Client: The target is a DUF967 domain protein from Lipomycetaceae.

Target sequence: MPEFLDVFYPFDKSPTDPAVSKPLLATLLQQEAELEFPSFNAEDALALGLAILAESPKSKTPDAPGVRAVVVHVSINGNLQFYCGQDGTNGDNFGWIQRKVNTVTRFGHASIYMGSSCLAGGKDFNEKFLLPQTEYVGVGGGFPLRVKGVAYPVGVVAVSGLPHEMDHELVTKGIKKFLEEKK

Starting binder: MERLRELVRIFRAHGFRVLYSEEDGYYYAYDRDDRLFEPLRAPDGRLYDDLDAIYDAVKRGELEILRARPAN

Structure prediction before any mutation:
């Protein structure tokens, strides 16, 4: 399979073009189905949060310390299990995390999927669903925490701090690496 | 979106993908093979957060990252 950014780069093509949207949406749904945990407890949440941080870019922007710095969030049923921000992050990152968490919680899909599926139909996410931008966003970085045998996501994994496609890629890479290492 | 798409095409001709962050408002150049992931900077060191400013800077030849890696 191609890398996520090889599929998701809508800036040089129209997001309503089926040649762009169909493979993107298929890839996103496949990720949600495949990146499923066999079980998930608080010890797993700590290890996952650390794995995502380890995959993050290293900031080398001393005159702009928040640039490329990330915050990682893991929650189970609304109960915060892991929250860590790298140097240079701040309370605005917390706001972005909460908006991504709200979207995943409400719809049961990655936040990038919700935005991308709306754009495929020529609609803005917040306008289509009549949701305030202060509470919900349709951009990457929130991902449903799914456990085998449970019909609904049990929590959310989220990242803030990068361009939204990179936030999403960081979450999914961290989960994939975590699952591969636990084999 | 048309101006951003043109910038994307120009940057791609130089081997870069352009990303935009709604979270910080900055534009980034990305190249996985060279492990480049950097915000776009004006000559005075300021980070670009305005698409029209980037577009004008590109047309004036002011972006060092593009001069340093010629178009294919």
């Amino acid at each position: 399979m191609p890398e996520f950014l090889d599929v998701f780069y809508p800036f040089d093509k129209s997001p309503t073009d089926p040649a762009v949207s169909k493979p993107l949406l298929a890839t996103l749904l496949q990720q949600e189905a495949e990146l499923e945990f066999p079980s998930f407890n608080a010890e797993d949440a700590l290890a996952l949060g650390l794995a995502i941080l380890a995959e993050s870019p290293k900031s080398k922007t001393p005159d702009a310390p928040g640039v490329r710095a990330v915050v990682v969030h893991v929650s189970i049923n609304g109960n915060l299990q892991f929250y860590c921000g790298q140097d240079g992050t701040n309370g605005d990152n917390f706001g972005w995390i909460q908006r991504k968490v709200n979207t995943v919680t409400r719809f049961g899909h990655a936040s990038i999927y919700m935005g991308s599926s709306c754009l495929a139909g020529g609609k803005d996410f917040n306008e289509k669903f009549l949701l305030p931008q202060t509470e919900y966003v349709g951009v990457g970085g929130g991902f449903p925490l799914r456990v085998k045998g449970v019909a609904y996501p049990v929590g959310v994994v989220a990242v803030s701090g990068l361009p939204h496609e990179m936030d999403h890629e960081l979450v999914t890479k961290g989960i994939k690496k975590f699952l591969e290492e636990k084999k | 979106m048309e101006r951003l798409r043109e910038l994307v095409r120009i940057f791609r001709a130089h081997g870069f993908r352009v990303l935009y962050s709604e979270e910080d408002g900055y534009y980034y150049a990305y190249d996985r093979d060279d492990r480049l992931f950097e915000p776009l900077r004006a000559p005075d060191g300021r980070l670009y957060d305005d698409l029209d400013a980037i577009y004008d800077a590109v047309k004036r030849g002011e972006l060092e990252i593009l001069r340093a890696r010629p178009a294919n």

Consultant: All structures and outcomes here are computed predictions, with no binding measurements behind them.

Client: Is the Glu23 to Asp variant predicted to be the better binder?

Consultant: No, predicted far worse. In a binder loop, Glu23 forms a salt bridge with target Lys100, hydrogen-bonds to Ser160 and the Gly161 backbone, and rests against Trp96. Aspartate keeps the charge but is one carbon shorter, so it may not reach these partners. That is an inference, since the variant cannot be placed reliably on the target.

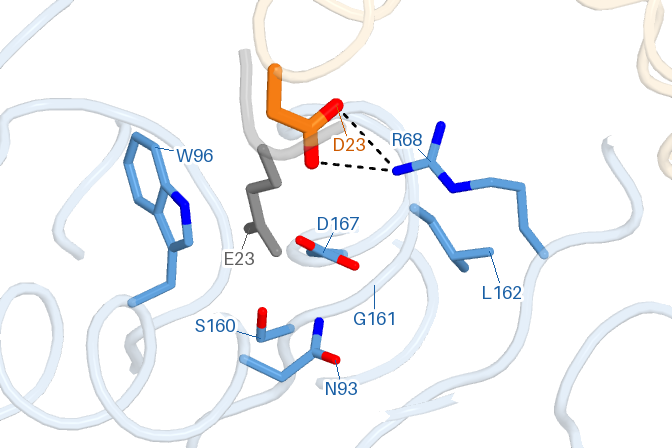
Glu23 to Asp, with the old side chain gray, the new one orange and target residues, including Trp96 and Ser160, blue. These views use one predicted model apiece and draw its polar contacts as dashes; the text counts only contacts that most of the models share.

Client: How does Val8 to Leu affect the bound state?

Consultant: It is predicted to be destabilised. Val8, in the binder's first helix, nestles against target Phe11 and Asp12. Leucine only grazes Phe11, and binder Arg12 loses its contacts with target Tyr9 and Asp12. The longer side chain probably fits poorly here.

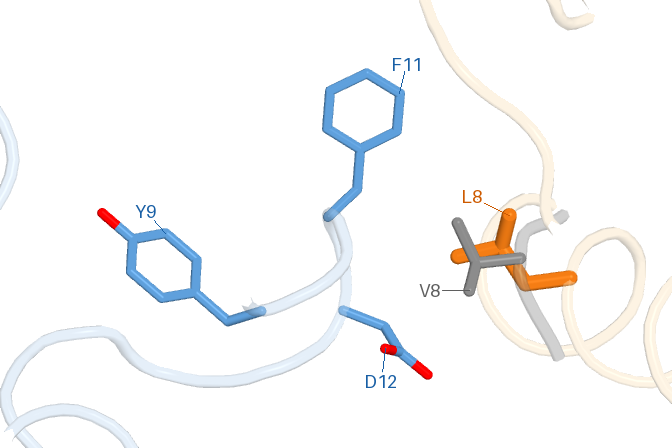
Val8 to Leu beside target Tyr9, Phe11 and Asp12.

Client: Is Phe37 to Ser expected to keep, gain or lose binding?

Consultant: Likely to lose a great deal. On the binder's third strand, Phe37 lies against target Pro57, Arg68, Leu162, Pro163 and Met166. Serine makes only a backbone hydrogen bond with target Lys58, and the binder shifts. A small polar group presumably cannot cover this largely hydrophobic patch.

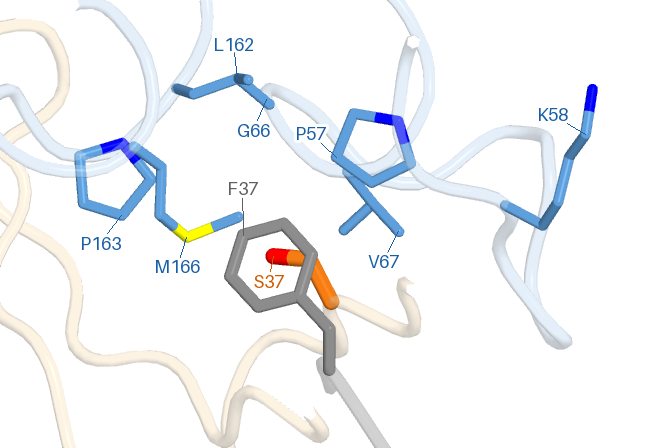
Phe37 to Ser near target Pro57, Lys58, Leu162 and Met166.

Client: Is Phe37 to Glu bad news for binding?

Consultant: Yes, the prediction is very bad news. Glutamate merely brushes the ring's five partners, and binder Glu38 loses its salt bridge to target Arg68. Burying a charge among nonpolar groups is likely costly, even with an arginine nearby.

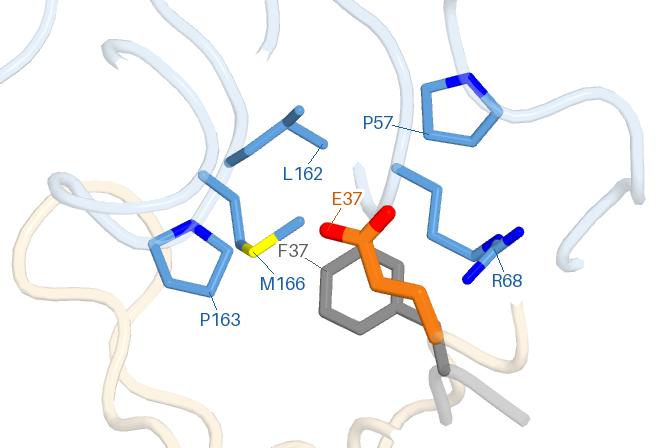
Phe37 to Glu amid target Pro57, Arg68, Leu162, Pro163 and Met166.

Client: Does Leu4 to Trp make a better binder?

Consultant: No, predicted comparable, so the starting design remains the reference. Leu4, in the first helix, touches target Phe11, whereas tryptophan finds no lasting partner. That particular contact appears dispensable.

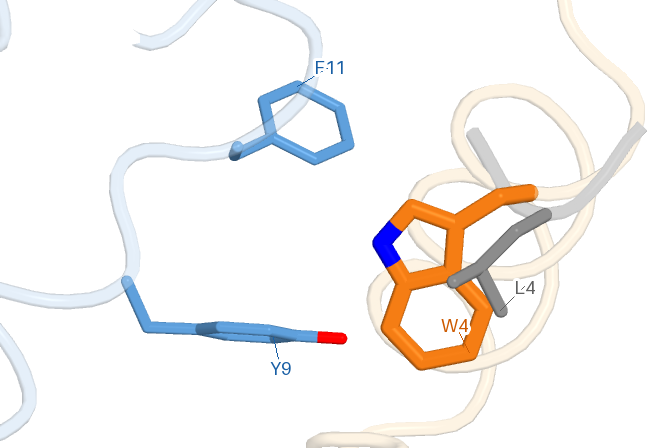
Leu4 to Trp with target Tyr9 and Phe11.

Client: How would you characterise the impact of Val18 to Leu together with Leu36 to Glu?

Consultant: The modelled complex is stabilised, and this variant becomes the reference. On the first strand, Leu18 settles against target Phe11, which valine hardly reaches. On the third, Glu36 lies against target Lys60, where leucine has no stable contact. Longer hydrophobic reach and an acid near a lysine are both plausible gains, but neither replacement can be credited alone.

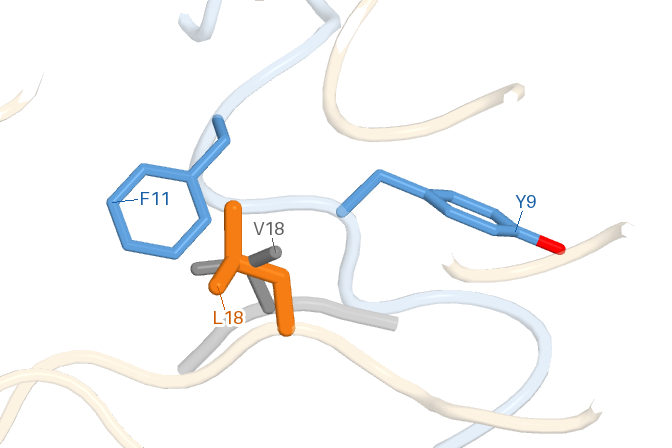
Val18 to Leu beside target Tyr9 and Phe11.

Client: Should Phe37 to Leu keep, gain or lose binding?

Consultant: Likely to gain, and it is carried forward. Leucine retains contact with target Pro57 and Arg68 and a backbone hydrogen bond to Lys58, while giving up Ser59, Leu162 and a backbone bond to Lys60. Salt bridges appear from binder Arg35 to target Glu55 and from binder Glu36 to target Lys60. Perhaps a smaller hydrophobic group still covers enough of the patch while letting its neighbours settle.

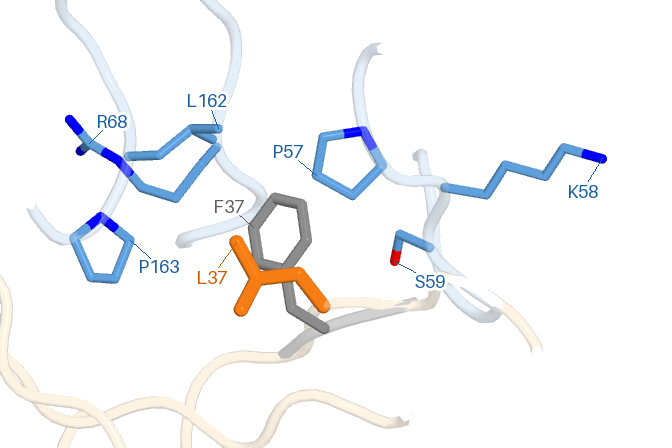
Phe37 to Leu near target Pro57, Lys58 and Arg68.

Client: Is Tyr20 to Leu plus Glu38 to Ser bad news?

Consultant: Yes, binding is predicted to weaken. Position 20, on the first strand, touches target Phe11 either way. On the third strand, Glu38 hydrogen-bonds to target Ser59, Thr61 and the Lys60 backbone, whereas the short serine only skims Lys60. Losing that network is a likely cause, though the two replacements are not separated.

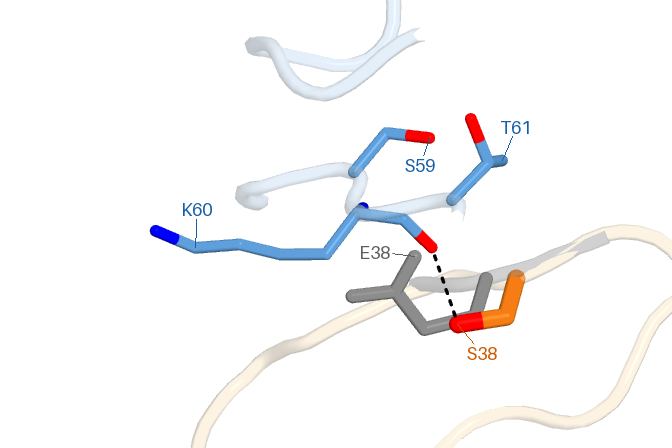
Glu38 to Ser alongside target Ser59, Lys60 and Thr61.

Client: Is the Arg32 to Leu variant the better binder?

Consultant: No, predicted worse. Both side chains touch target Leu5 from a binder loop, but leucine cannot form arginine's salt bridge with target Asp6. Binder Arg17 pairs with Asp6 instead and lets go of target Leu5, Phe8 and Glu165, so the cost may be partly indirect.

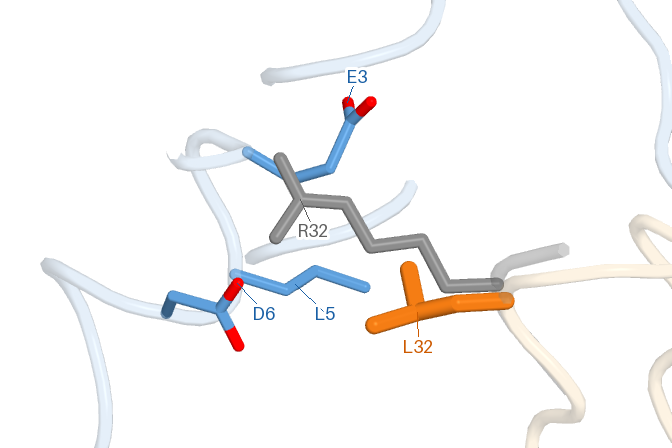
Arg32 to Leu near target Glu3, Leu5 and Asp6.

Client: What does Arg12 to Lys do to the bound state?

Consultant: It is predicted to be essentially unaltered, and the reference stands. This helix arginine is now only loosely in touch with target Tyr9 and Asp12, and lysine makes no persistent contact, so there seems little to lose.

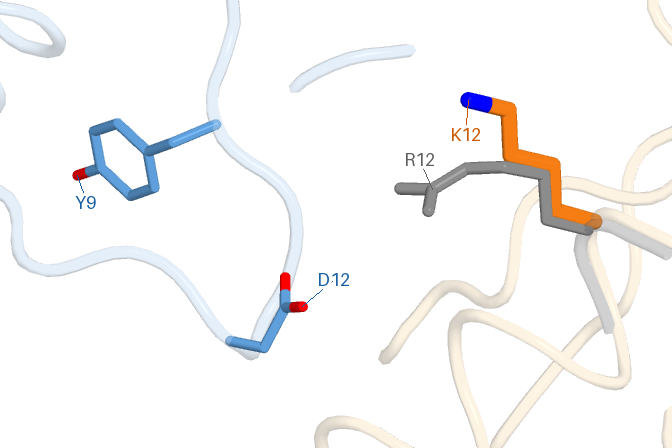
Arg12 to Lys with target Tyr9 and Asp12.

Client: Would you expect Ser21 to Gly to keep, gain or lose binding?

Consultant: Likely to gain, making this the new reference. Ser21, on the first strand, rests against target Pro163, which glycine scarcely meets, while binder Glu22 gains a hydrogen bond to target His164. Glycine's backbone freedom might help the adjoining loop, but the contacts do not clearly explain the gain.

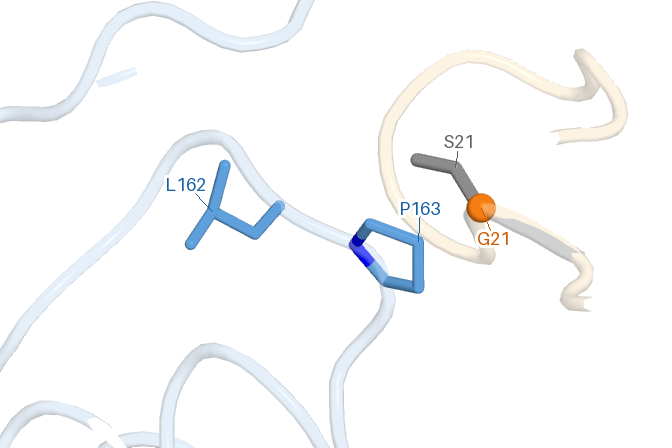
Ser21 to Gly beside target Leu162 and Pro163.

Client: Is Arg12 to Thr bad news for binding?

Consultant: Neither good nor bad in the prediction, so arginine stays. In this reference Arg12 forms a salt bridge with target Asp12, while threonine has no regular partner. The bond from binder Glu22 to target His164 also goes, suggesting that neither interaction is essential.

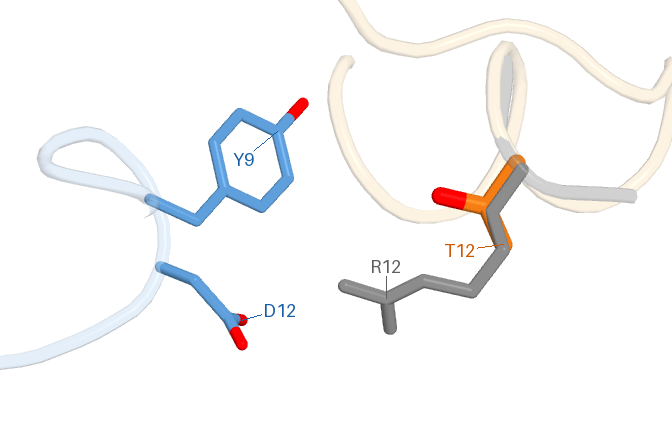
Arg12 to Thr with target Tyr9 and Asp12.

Client: Does Arg17 to Val give the better binder?

Consultant: No, predicted worse. From the first strand, Arg17 hydrogen-bonds to the backbone of target Leu5 and Phe8 and lies along Leu5 and Tyr9. Valine keeps only the Tyr9 contact. Its side chain cannot donate hydrogen bonds, which probably explains the loss.

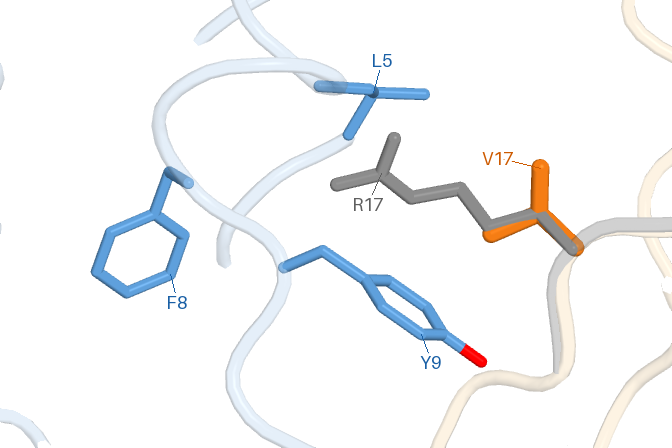
Arg17 to Val near target Leu5, Phe8 and Tyr9.

Client: How does the bound state respond to Arg17 to Leu with Glu36 to Gln?

Consultant: It is computed to be destabilised. Leu17 holds none of arginine's target contacts. Gln36 still touches target Lys60, but loses the salt bridge and the contact with Lys58. Either replacement could contribute, and the valine variant already suggests that removing Arg17 is costly.

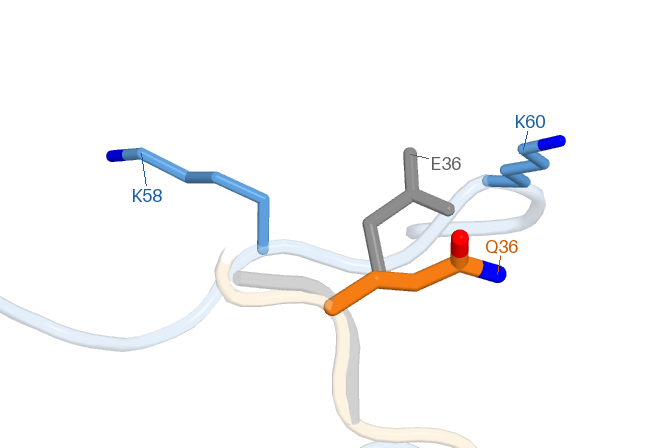
Glu36 to Gln beside target Lys58 and Lys60.

Client: Is Glu36 to Gln with Leu37 to Ala expected to keep, gain or lose binding?

Consultant: Likely to lose heavily. Gln36 leaves target Lys58 and Lys60 for Pro57. Ala37 gives up target Pro57, Arg68 and the backbone bond to Lys58, and only brushes Met166. Too little hydrophobic bulk at 37 would fit the serine result, but the lost charge at 36 may share the blame.

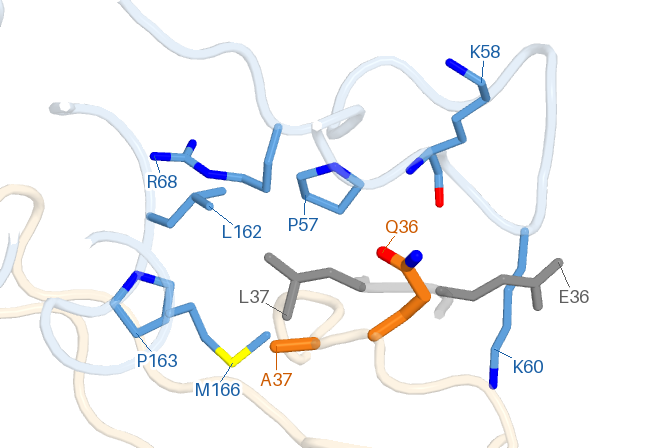
Leu37 to Ala and Glu36 to Gln near target Pro57, Lys58, Lys60 and Arg68.

Client: Which design comes out best overall?

Consultant: The one carrying Val18 to Leu, Ser21 to Gly, Leu36 to Glu and Phe37 to Leu. It is predicted to bind far better than the start, with a confidently modelled interface.

Final binder: MERLRELVRIFRAHGFRLLYGEEDGYYYAYDRDDRELEPLRAPDGRLYDDLDAIYDAVKRGELEILRARPAN

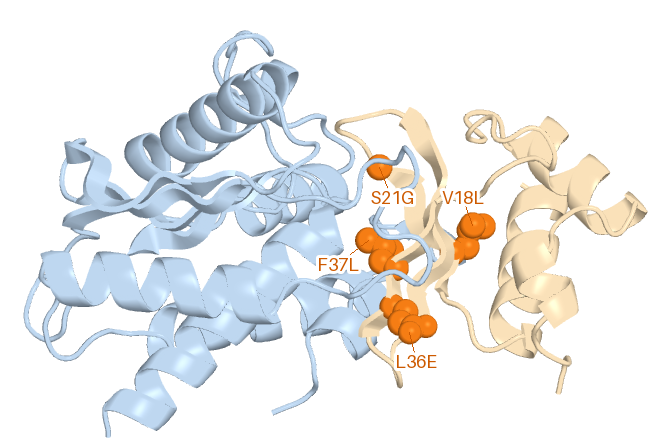
The final complex, with the target pale blue, the binder pale orange and side chains that differ from the start as orange spheres.

Client: What does this target want from a binder?

Consultant: The predictions favor a hydrophobic side chain at binder position 37, against target Pro57 and Arg68, with leucine ahead of phenylalanine. They favor glutamate at 23, reaching target Lys100 and Ser160, and arginines at 17 and 32, engaging the backbone and Asp6 near the target's N-terminus. Compact valine suits position 8, and glycine suits 21. Binder Leu18 against target Phe11, and binder Glu36 and Glu38 along the target's Lys60 loop, also look useful, though that evidence comes from paired replacements.

Binder positions 4 and 12 tolerate the replacements tried. The predictions argue against shortening the acid at 23, putting a small or acidic residue at 37, enlarging 8 to leucine, or trading the arginines at 17 and 32 for hydrophobic side chains.